A protein surface that mixes nonpolar side chains with charged and amide groups poses a double problem: a binder must cover the former without leaving the latter buried and unpaired. The site considered here, on an HNH domain-containing protein from Microbacteriaceae, is such a surface, and the binder is a nanobody (VHH) of 122 residues. All structures and binding outcomes below come from prediction, and none has been measured.

Target sequence: MAGRDKSTKARQFRADMKAIWQAINQACGICGQATIDWDAPPNQPDSFELDHIHPLVRRPDLEFEPSNVRPSHHRCNRSRGAGRPMAVVGETSEAW

Starting nanobody: QVQLVESGGGVVQAGGSLRLSCAASGSFGSNQIVAWYRQAPGNVRRLVAAINNSDGSTNYEDSVRGRFTISRDNAENTVSLQMNSLKPEDTAIYYCNVYERRDGLLSAAHSWGQGTQVTVSS

A model of the two together, with the target as the first chain:
Amino acid sequence: MAGRDKSTKARQFRADMKAIWQAINQACGICGQATIDWDAPPNQPDSFELDHIHPLVRRPDLEFEPSNVRPSHHRCNRSRGAGRPMAVVGETSEAW
Amino acid sequence: QVQLVESGGGVVQAGGSLRLSCAASGSFGSNQIVAWYRQAPGNVRRLVAAINNSDGSTNYEDSVRGRFTISRDNAENTVSLQMNSLKPEDTAIYYCNVYERRDGLLSAAHSWGQGTQVTVSS
Repeated sequence: MAGRDKSTKARQFRADMKAIWQAINQACGICGQATIDWDAPPNQPDSFELDHIHPLVRRPDLEFEPSNVRPSHHRCNRSRGAGRPMAVVGETSEAW
Repeated sequence: QVQLVESGGGVVQAGGSLRLSCAASGSFGSNQIVAWYRQAPGNVRRLVAAINNSDGSTNYEDSVRGRFTISRDNAENTVSLQMNSLKPEDTAIYYCNVYERRDGLLSAAHSWGQGTQVTVSS
């Protein structure tokens, strides 16, 4: 399959990294908790996301560097962007 | 960067055994995770087994669990994959990689090497 080498490499890199992170149950790089649900469908609160530490727009040369990526919860990634507090075990949403 | 050499591949009949080795140019350290992957023709590369050198814990792909054993040999400075009860489905190029755990991140020996071929005949 000619013409799609970068997208194939990106998919393989993501798969390689997810596999090793799952094998060691790597903690979320945002909240530090080892509670990522590696088998969840995308866009669930605890589903896996690959996060680039230095953004690709600034450092495209680091796209495939394992030291430039971390796993995260979808919820943690979304919360950080939205400014919401992180949910903790035993807490409920309230006007507190 | 750690330089890695895979060895021990070959041709073997179904039911047989092979022992693969992953040798590093330096010493394997206690803050490293060592992993074996494999890639069959026409398929994506997939994780087979991993060992966390800090505590000796291991993980295996479901299809090899109970048949393959990953282990560290400190005397020979290698990480081995003992493959027993081999099946034709285990035919693939096998690659190793090493990840350093630093500041909560993993890094790798960089480019994937040539690997070592395992062929299981029926």

Numbering is sequential along each chain and follows no antibody scheme. At the start, the nanobody's framework meets the target's helical Gln12, Asp16 and Ala19, with binder Arg45 forming a salt bridge to Asp16. Ile33 of CDR1 lies against the target's Ile20 and Ile24, and Asn59 of CDR2 against its Ala23. CDR3 covers the same isoleucines and extends to the target's Trp21, Gln26, Ile53, Pro66 and Ser67. Each step edits the running best and is compared with it.

## Step 1: N52S and A109L

Together, N52S in CDR2 and A109L in CDR3 are predicted to strengthen binding. Ser52 grazes the target's Ile24, whereas Asn52 had no lasting contact, and position 109 has none with either side chain.

The larger change is in the framework. Binder Tyr37 and Arg45 give up their hydrogen bonds, and Arg45 its salt bridge. Instead, Val44 and Arg46 settle against the target's Gln12, and the Leu47 backbone hydrogen-bonds to its Asp16. This arrangement may account for the gain, but neither edit can be credited alone. Both are carried forward.

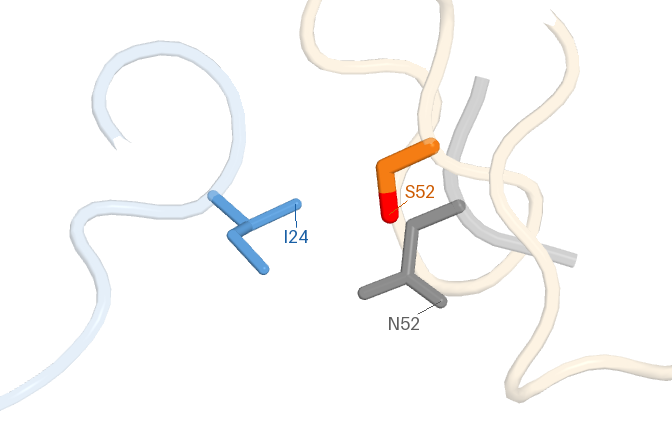
N52S beside the target's Ile24, with the old side chain in gray, the new in orange and the target in blue. The close-ups each come from a single predicted structure, whose polar contacts are dashed; the text counts only contacts that most of the models share.

## Step 2: R101L and S107T

The CDR3 edits R101L and S107T are expected to enhance affinity. Arg101 lay against the target's Ile24 and hydrogen-bonded to its Gln26, and Leu101 keeps only the nonpolar contact. Thr107 brushes the target's Ser67 as serine did, while binder Leu106 loses touch with the target's Trp21. Leucine plausibly covers Ile24 without the cost of desolvating a charge, although the threonine may also contribute. Both edits join the running best.

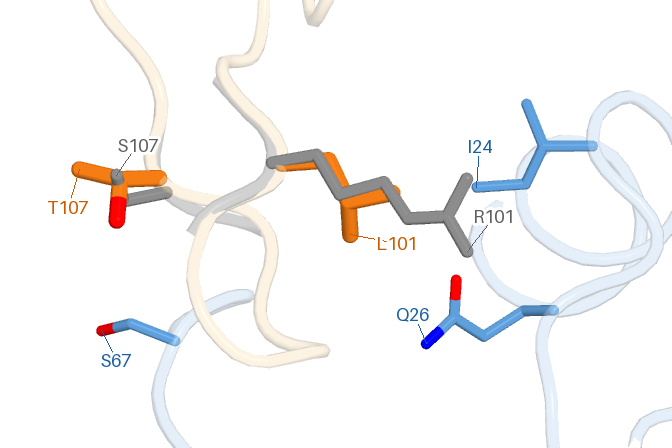
R101L and S107T with the target's Ile24, Gln26 and Ser67.

## Step 3: S52R and L106I

Pairing S52R in CDR2 with L106I in CDR3 is predicted to weaken binding greatly. Arg52, like serine, only skims the target's Ile24. Ile106 rests on the target's Ile20 but lacks the hydrogen bond that joined the Leu106 backbone to that of the target's Ser67. The framework also slips back toward its starting arrangement, recovering the Arg45 salt bridge. Branching close to the backbone may disturb CDR3, or the bulky arginine may fit poorly. Neither edit is kept.

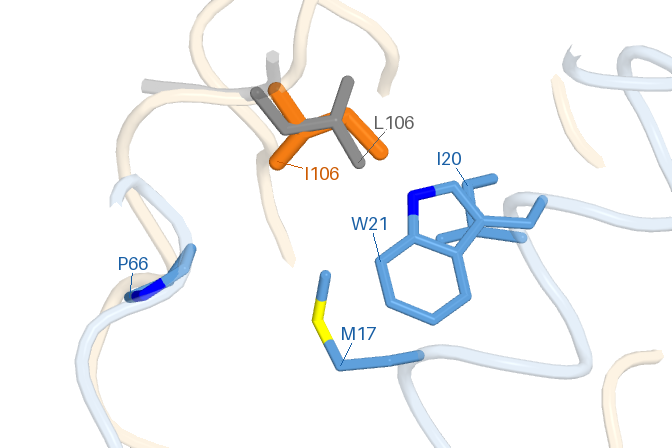
L106I among the target's Met17, Ile20, Trp21 and Pro66.

## Step 4: S57V and L101H

For S57V in CDR2 with L101H in CDR3, the predicted effect is strongly negative. Val57 loses serine's faint contact with the target's Ala23, and His101 trades packing against the target's Ile24 for a hydrogen bond to its Gln26. Binder Asn59, Leu105 and Leu106 also lose their respective contacts with the target's Ala23, Ile53 and Ser67. As in step 2, covering Ile24 appears to matter more than a side-chain bond to Gln26. The running best stands.

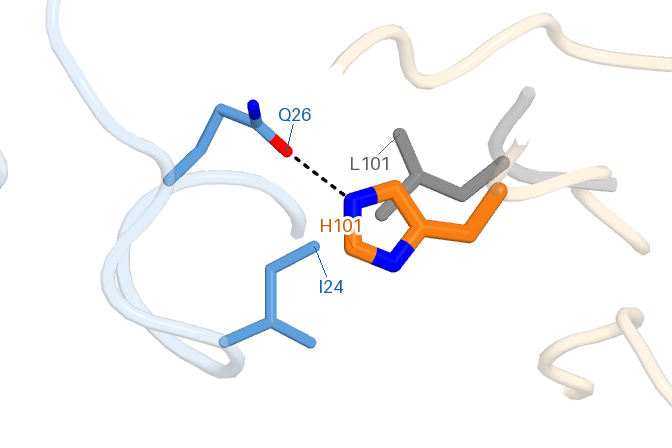
L101H with the target's Ile24 and Gln26.

## Step 5: I33T and L105W

I33T in CDR1 and L105W in CDR3 are predicted to be highly deleterious. The smaller, more polar Thr33 no longer holds the target's Ile24. Trp105 leaves the target's Ile53 for its Gln26 and Gly29, suggesting that an indole is too large for leucine's place. The nanobody repositions, regaining the Arg45 salt bridge but losing the bond from Leu47 to the target's Asp16. Both edits are discarded.

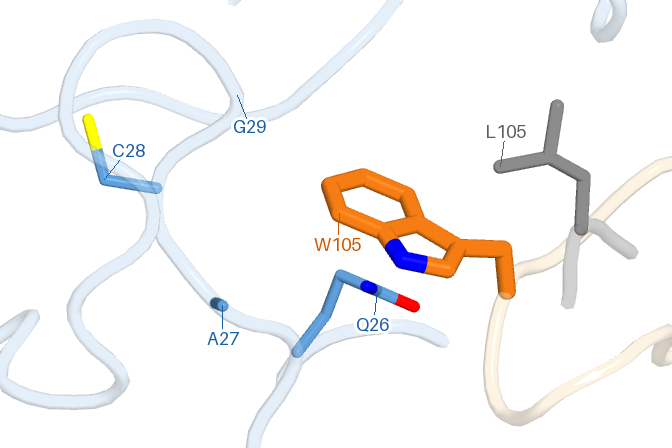
L105W near the target's Gln26, Ala27, Cys28 and Gly29, with the old binder laid onto the new pose.

## Step 6: G104T and L105E

The adjacent CDR3 edits G104T and L105E are expected to reduce affinity sharply. No reliable binding mode emerges, so the new contacts are unknown. Previously, the Gly104 backbone hydrogen-bonded to the target's Gln26, and Leu105 lay against its Ile53. Threonine may forbid a conformation open to glycine, and a carboxylate is a poor partner for isoleucine, so either could be responsible. Neither is retained.

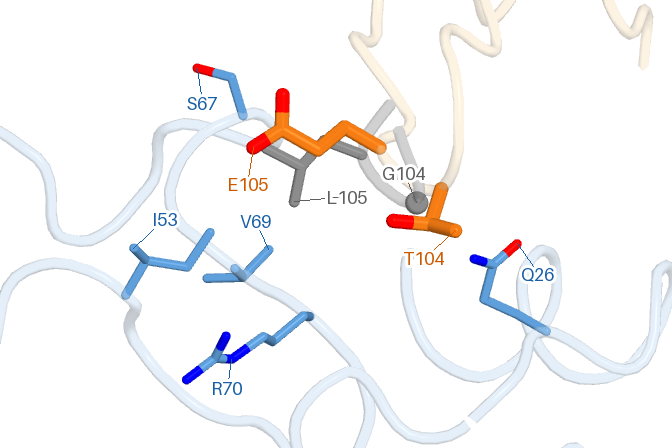
G104T and L105E with the target's Gln26, Ile53, Ser67, Val69 and Arg70.

## Step 7: N53I and S54R

With N53I and S54R in CDR2, the predicted effect is positive. Neither binder position engages the target persistently before or after, so the contacts do not explain the gain. An influence on loop shape or long-range electrostatics is possible. Both edits enter the running best.

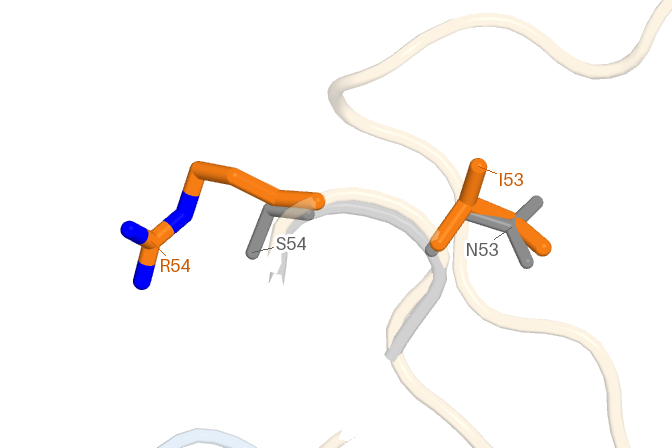
N53I and S54R, with no target residue close enough to be drawn.

## Step 8: F28L and G29P

In CDR1, F28L and G29P are predicted to be neutral. Both binder positions remain clear of the target, which may be why removing an aromatic ring and stiffening the backbone matter so little. The edits are not adopted.

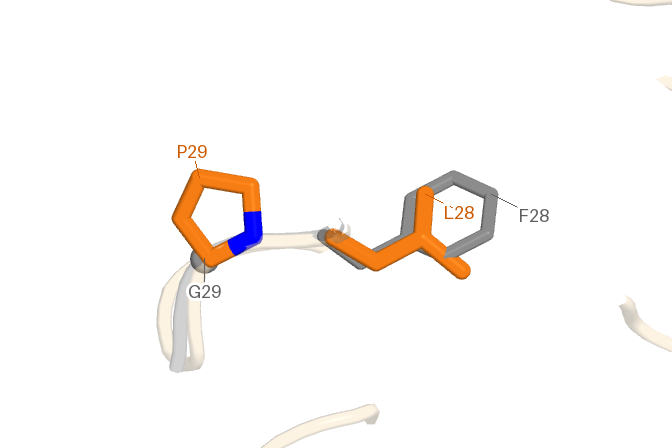
F28L and G29P, with no target residue within drawing range.

## Step 9: G29P and Q32Y

Combining G29P with Q32Y, also in CDR1, is expected to leave affinity about the same. Tyr32 finds no stable partner on the target, just as glutamine found none, and binder Pro29 again lies outside the interface. This stretch of the loop seems tolerant, and the running best is unchanged.

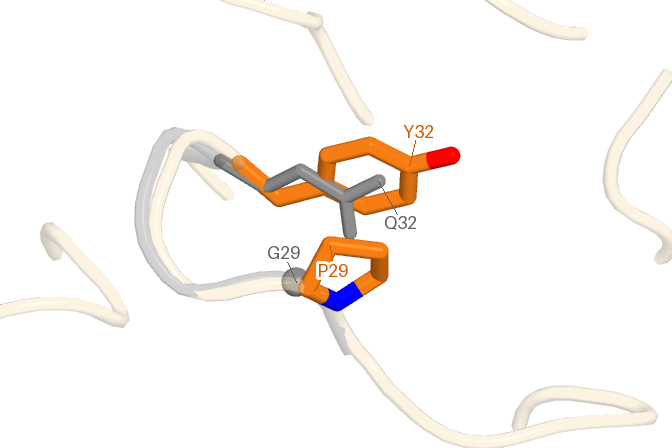
G29P and Q32Y, with no target residue near enough to show.

## Step 10: S30T and L106I

S30T in CDR1 with L106I in CDR3 is predicted to weaken binding. Position 30 stays off the target. In the running best, Leu106 both touches the target's Ile20 and bonds to its Ser67 backbone. Ile106 preserves these contacts and adds the target's Met17, but binder Tyr99 loses the target's Pro66.

Isoleucine can therefore keep the backbone bond that was missing in step 3. Its presence in both setbacks suggests a subtler mismatch of shape, though it is never tested alone. Both edits are dropped.

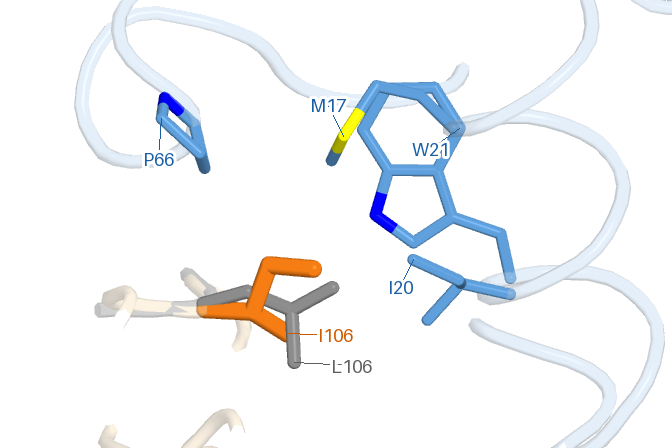
L106I beside the target's Met17, Ile20, Trp21 and Pro66.

## Step 11: L101F and L106F

Introducing L101F and L106F into CDR3 is expected to reduce affinity substantially. Phe101 leaves the target's Ile24 for its Gln26, and binder Gly104 loses its hydrogen bond to that glutamine. Phe106 keeps leucine's contacts and extends to the target's Trp21 and Ile24, while binder Val44 reaches the target's Lys9. The rings may crowd the loop at a cost that the added contact does not repay. The pair is set aside.

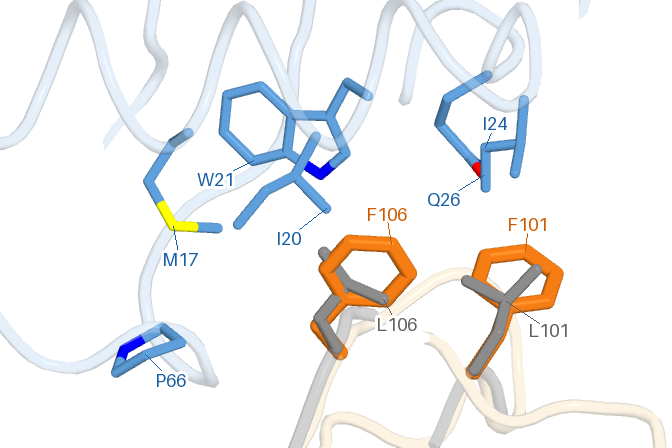
L101F and L106F with the target's Met17, Ile20, Trp21, Ile24, Gln26 and Pro66.

## Step 12: I33F and L105F

The predicted effect of I33F in CDR1 and L105F in CDR3 is markedly negative. Phe33 still meets the target's Ile24, but Phe105 moves from the target's Ile53 to its Arg70. The nanobody docks differently, restoring the Arg45 salt bridge and losing the framework contacts gained in step 1. As with tryptophan, a ring at 105 appears not to fit against the target's Ile53. Neither edit is carried forward.

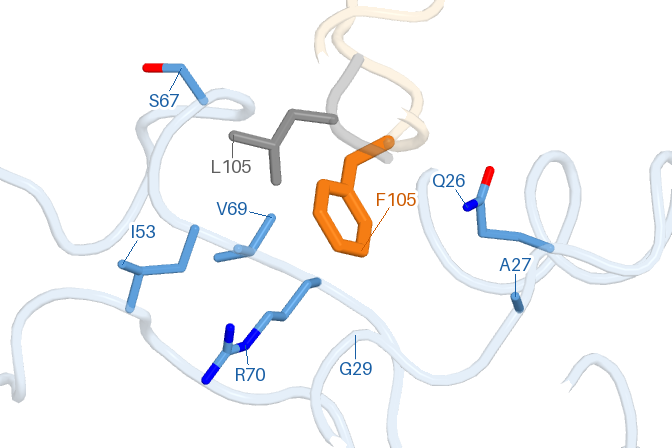
L105F with the target's Gln26, Ile53, Ser67, Val69 and Arg70 among the residues drawn.

## Step 13: I33V and T58S

I33V in CDR1 and T58S in CDR2 are predicted to leave binding essentially unchanged. Each removes a single carbon. Val33 maintains contact with the target's Ile24, Ser58 grazes its Ala23 as threonine did, and binder Ala50 closes on its Ile20. Valine is nearly the size of the threonine tried in step 5, hinting that nonpolar character matters more than length at 33. The running best remains in place.

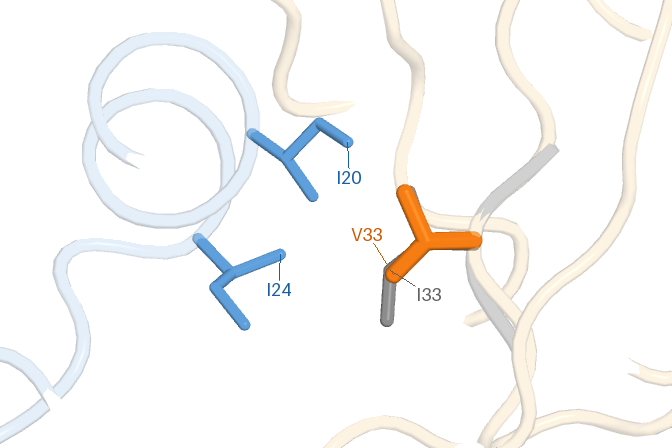
I33V with the target's Ile20 and Ile24.

## Step 14: D103L and L106F

In CDR3, D103L and L106F are predicted to be severely deleterious. Neither residue at 103 holds the target. Phe106 again adds the target's Trp21 and Ile24 while retaining leucine's contacts, so no lost contact explains the result. The recurrence of Phe106 casts suspicion on its bulk, but Asp103 may also help to shape or solvate the loop. The edits are not kept.

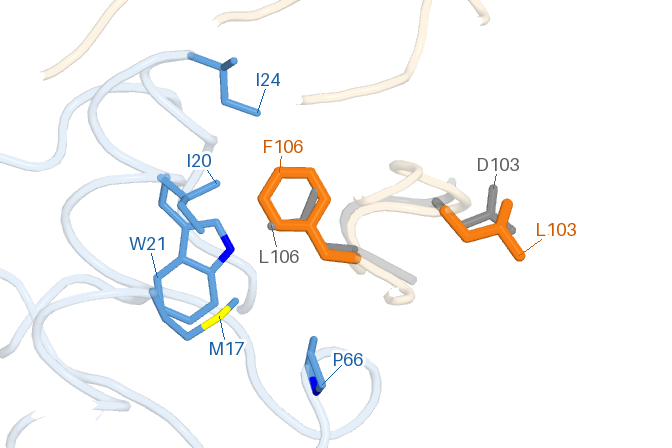
D103L and L106F with the target's Met17, Ile20, Trp21, Ile24 and Pro66.

## Step 15: A50P and L106Q

A50P in CDR2 with L106Q in CDR3 is expected to reduce affinity. Gln106 keeps the backbone bond to the target's Ser67 but exchanges the target's Ile20 for its Trp21. Binder Pro50 and Ile33 now press on Ile20, while Tyr37 loses its packing against the target's Asp16 and Gly104 its bond to the target's Gln26. An amide probably suits this nonpolar patch less well than leucine, though proline may also strain the binder. Both edits are left behind.

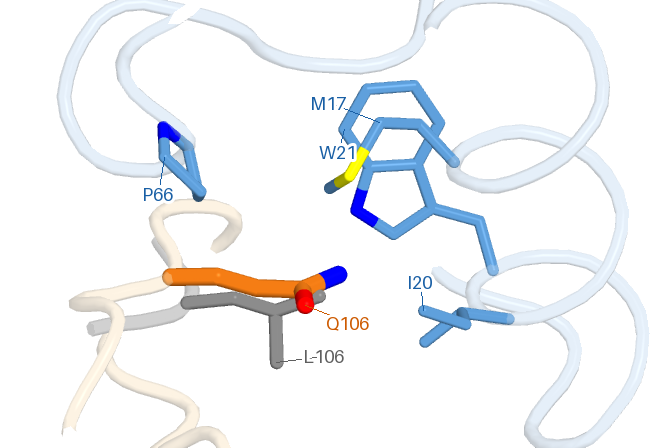
L106Q among the target's Met17, Ile20, Trp21 and Pro66.

## Step 16: I33S and L106P

I33S in CDR1 and L106P in CDR3 are predicted to weaken binding drastically. The complex cannot be modelled with confidence, so any explanation rests on the old contacts. Serine offers little to cover the target's Ile24. Proline restricts the backbone and has no amide hydrogen, which could compromise the pairing with the target's Ser67. Neither edit is adopted.

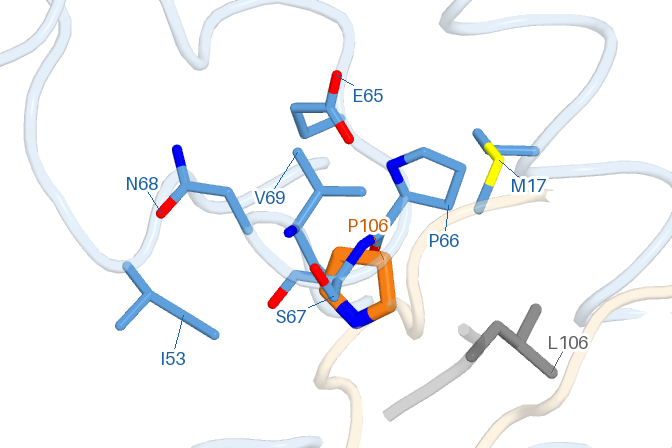
L106P near the target's Met17, Ile53, Pro66 and Ser67, with the variant laid onto the earlier design's pose.

## What the target asks of a binder

The best design is that of step 7, carrying N52S, N53I, S54R, R101L, S107T and A109L. It is predicted to bind far more strongly than the starting nanobody, through a confidently modelled interface.

Final nanobody: QVQLVESGGGVVQAGGSLRLSCAASGSFGSNQIVAWYRQAPGNVRRLVAAISIRDGSTNYEDSVRGRFTISRDNAENTVSLQMNSLKPEDTAIYYCNVYELRDGLLTALHSWGQGTQVTVSS

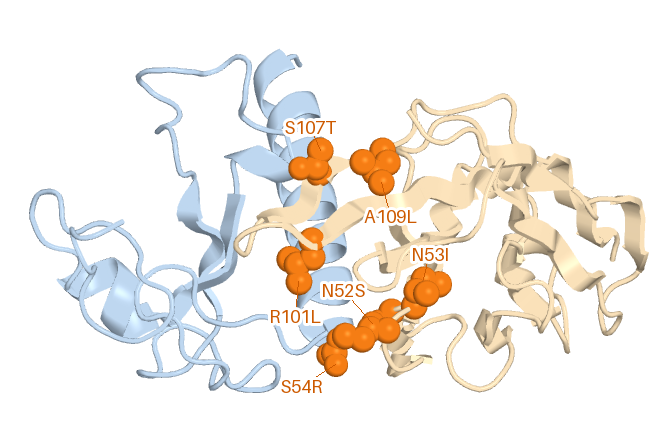
The whole final complex, with the target in pale blue, the binder in pale orange and the side chains that differ from the start as orange spheres.

The predictions favor medium-sized aliphatic side chains over the target's isoleucines: Ile or Val at binder position 33 and Leu at 101 against Ile24, Leu at 105 against Ile53, and Leu at 106 against Ile20. They also favor preserving the backbone hydrogen bonds from binder Gly104 to the target's Gln26 and from Leu106 to its Ser67. In support, binder Tyr99 covers the target's Ile20 and Pro66, while Asn59 lies against its Ala23 and bonds to its Ala19 backbone.

At the framework, the favored arrangement places binder Val44 and Arg46 against the target's Gln12, and Tyr37 and Leu47 against its Asp16. The Arg45 salt bridge appears dispensable. The CDR1 positions tested at 28, 29 and 32 seem permissive, and the CDR2 pair at 53 and 54 helps in the model without any lasting contact.

Because every edit comes with a partner, the cautions are inferences. The predictions argue against aromatic or polar replacements at binder positions 33, 101, 105 and 106, and against isoleucine or proline at 106. They favor a close aliphatic fit with intact backbone bonds over larger side chains that reach more of the target.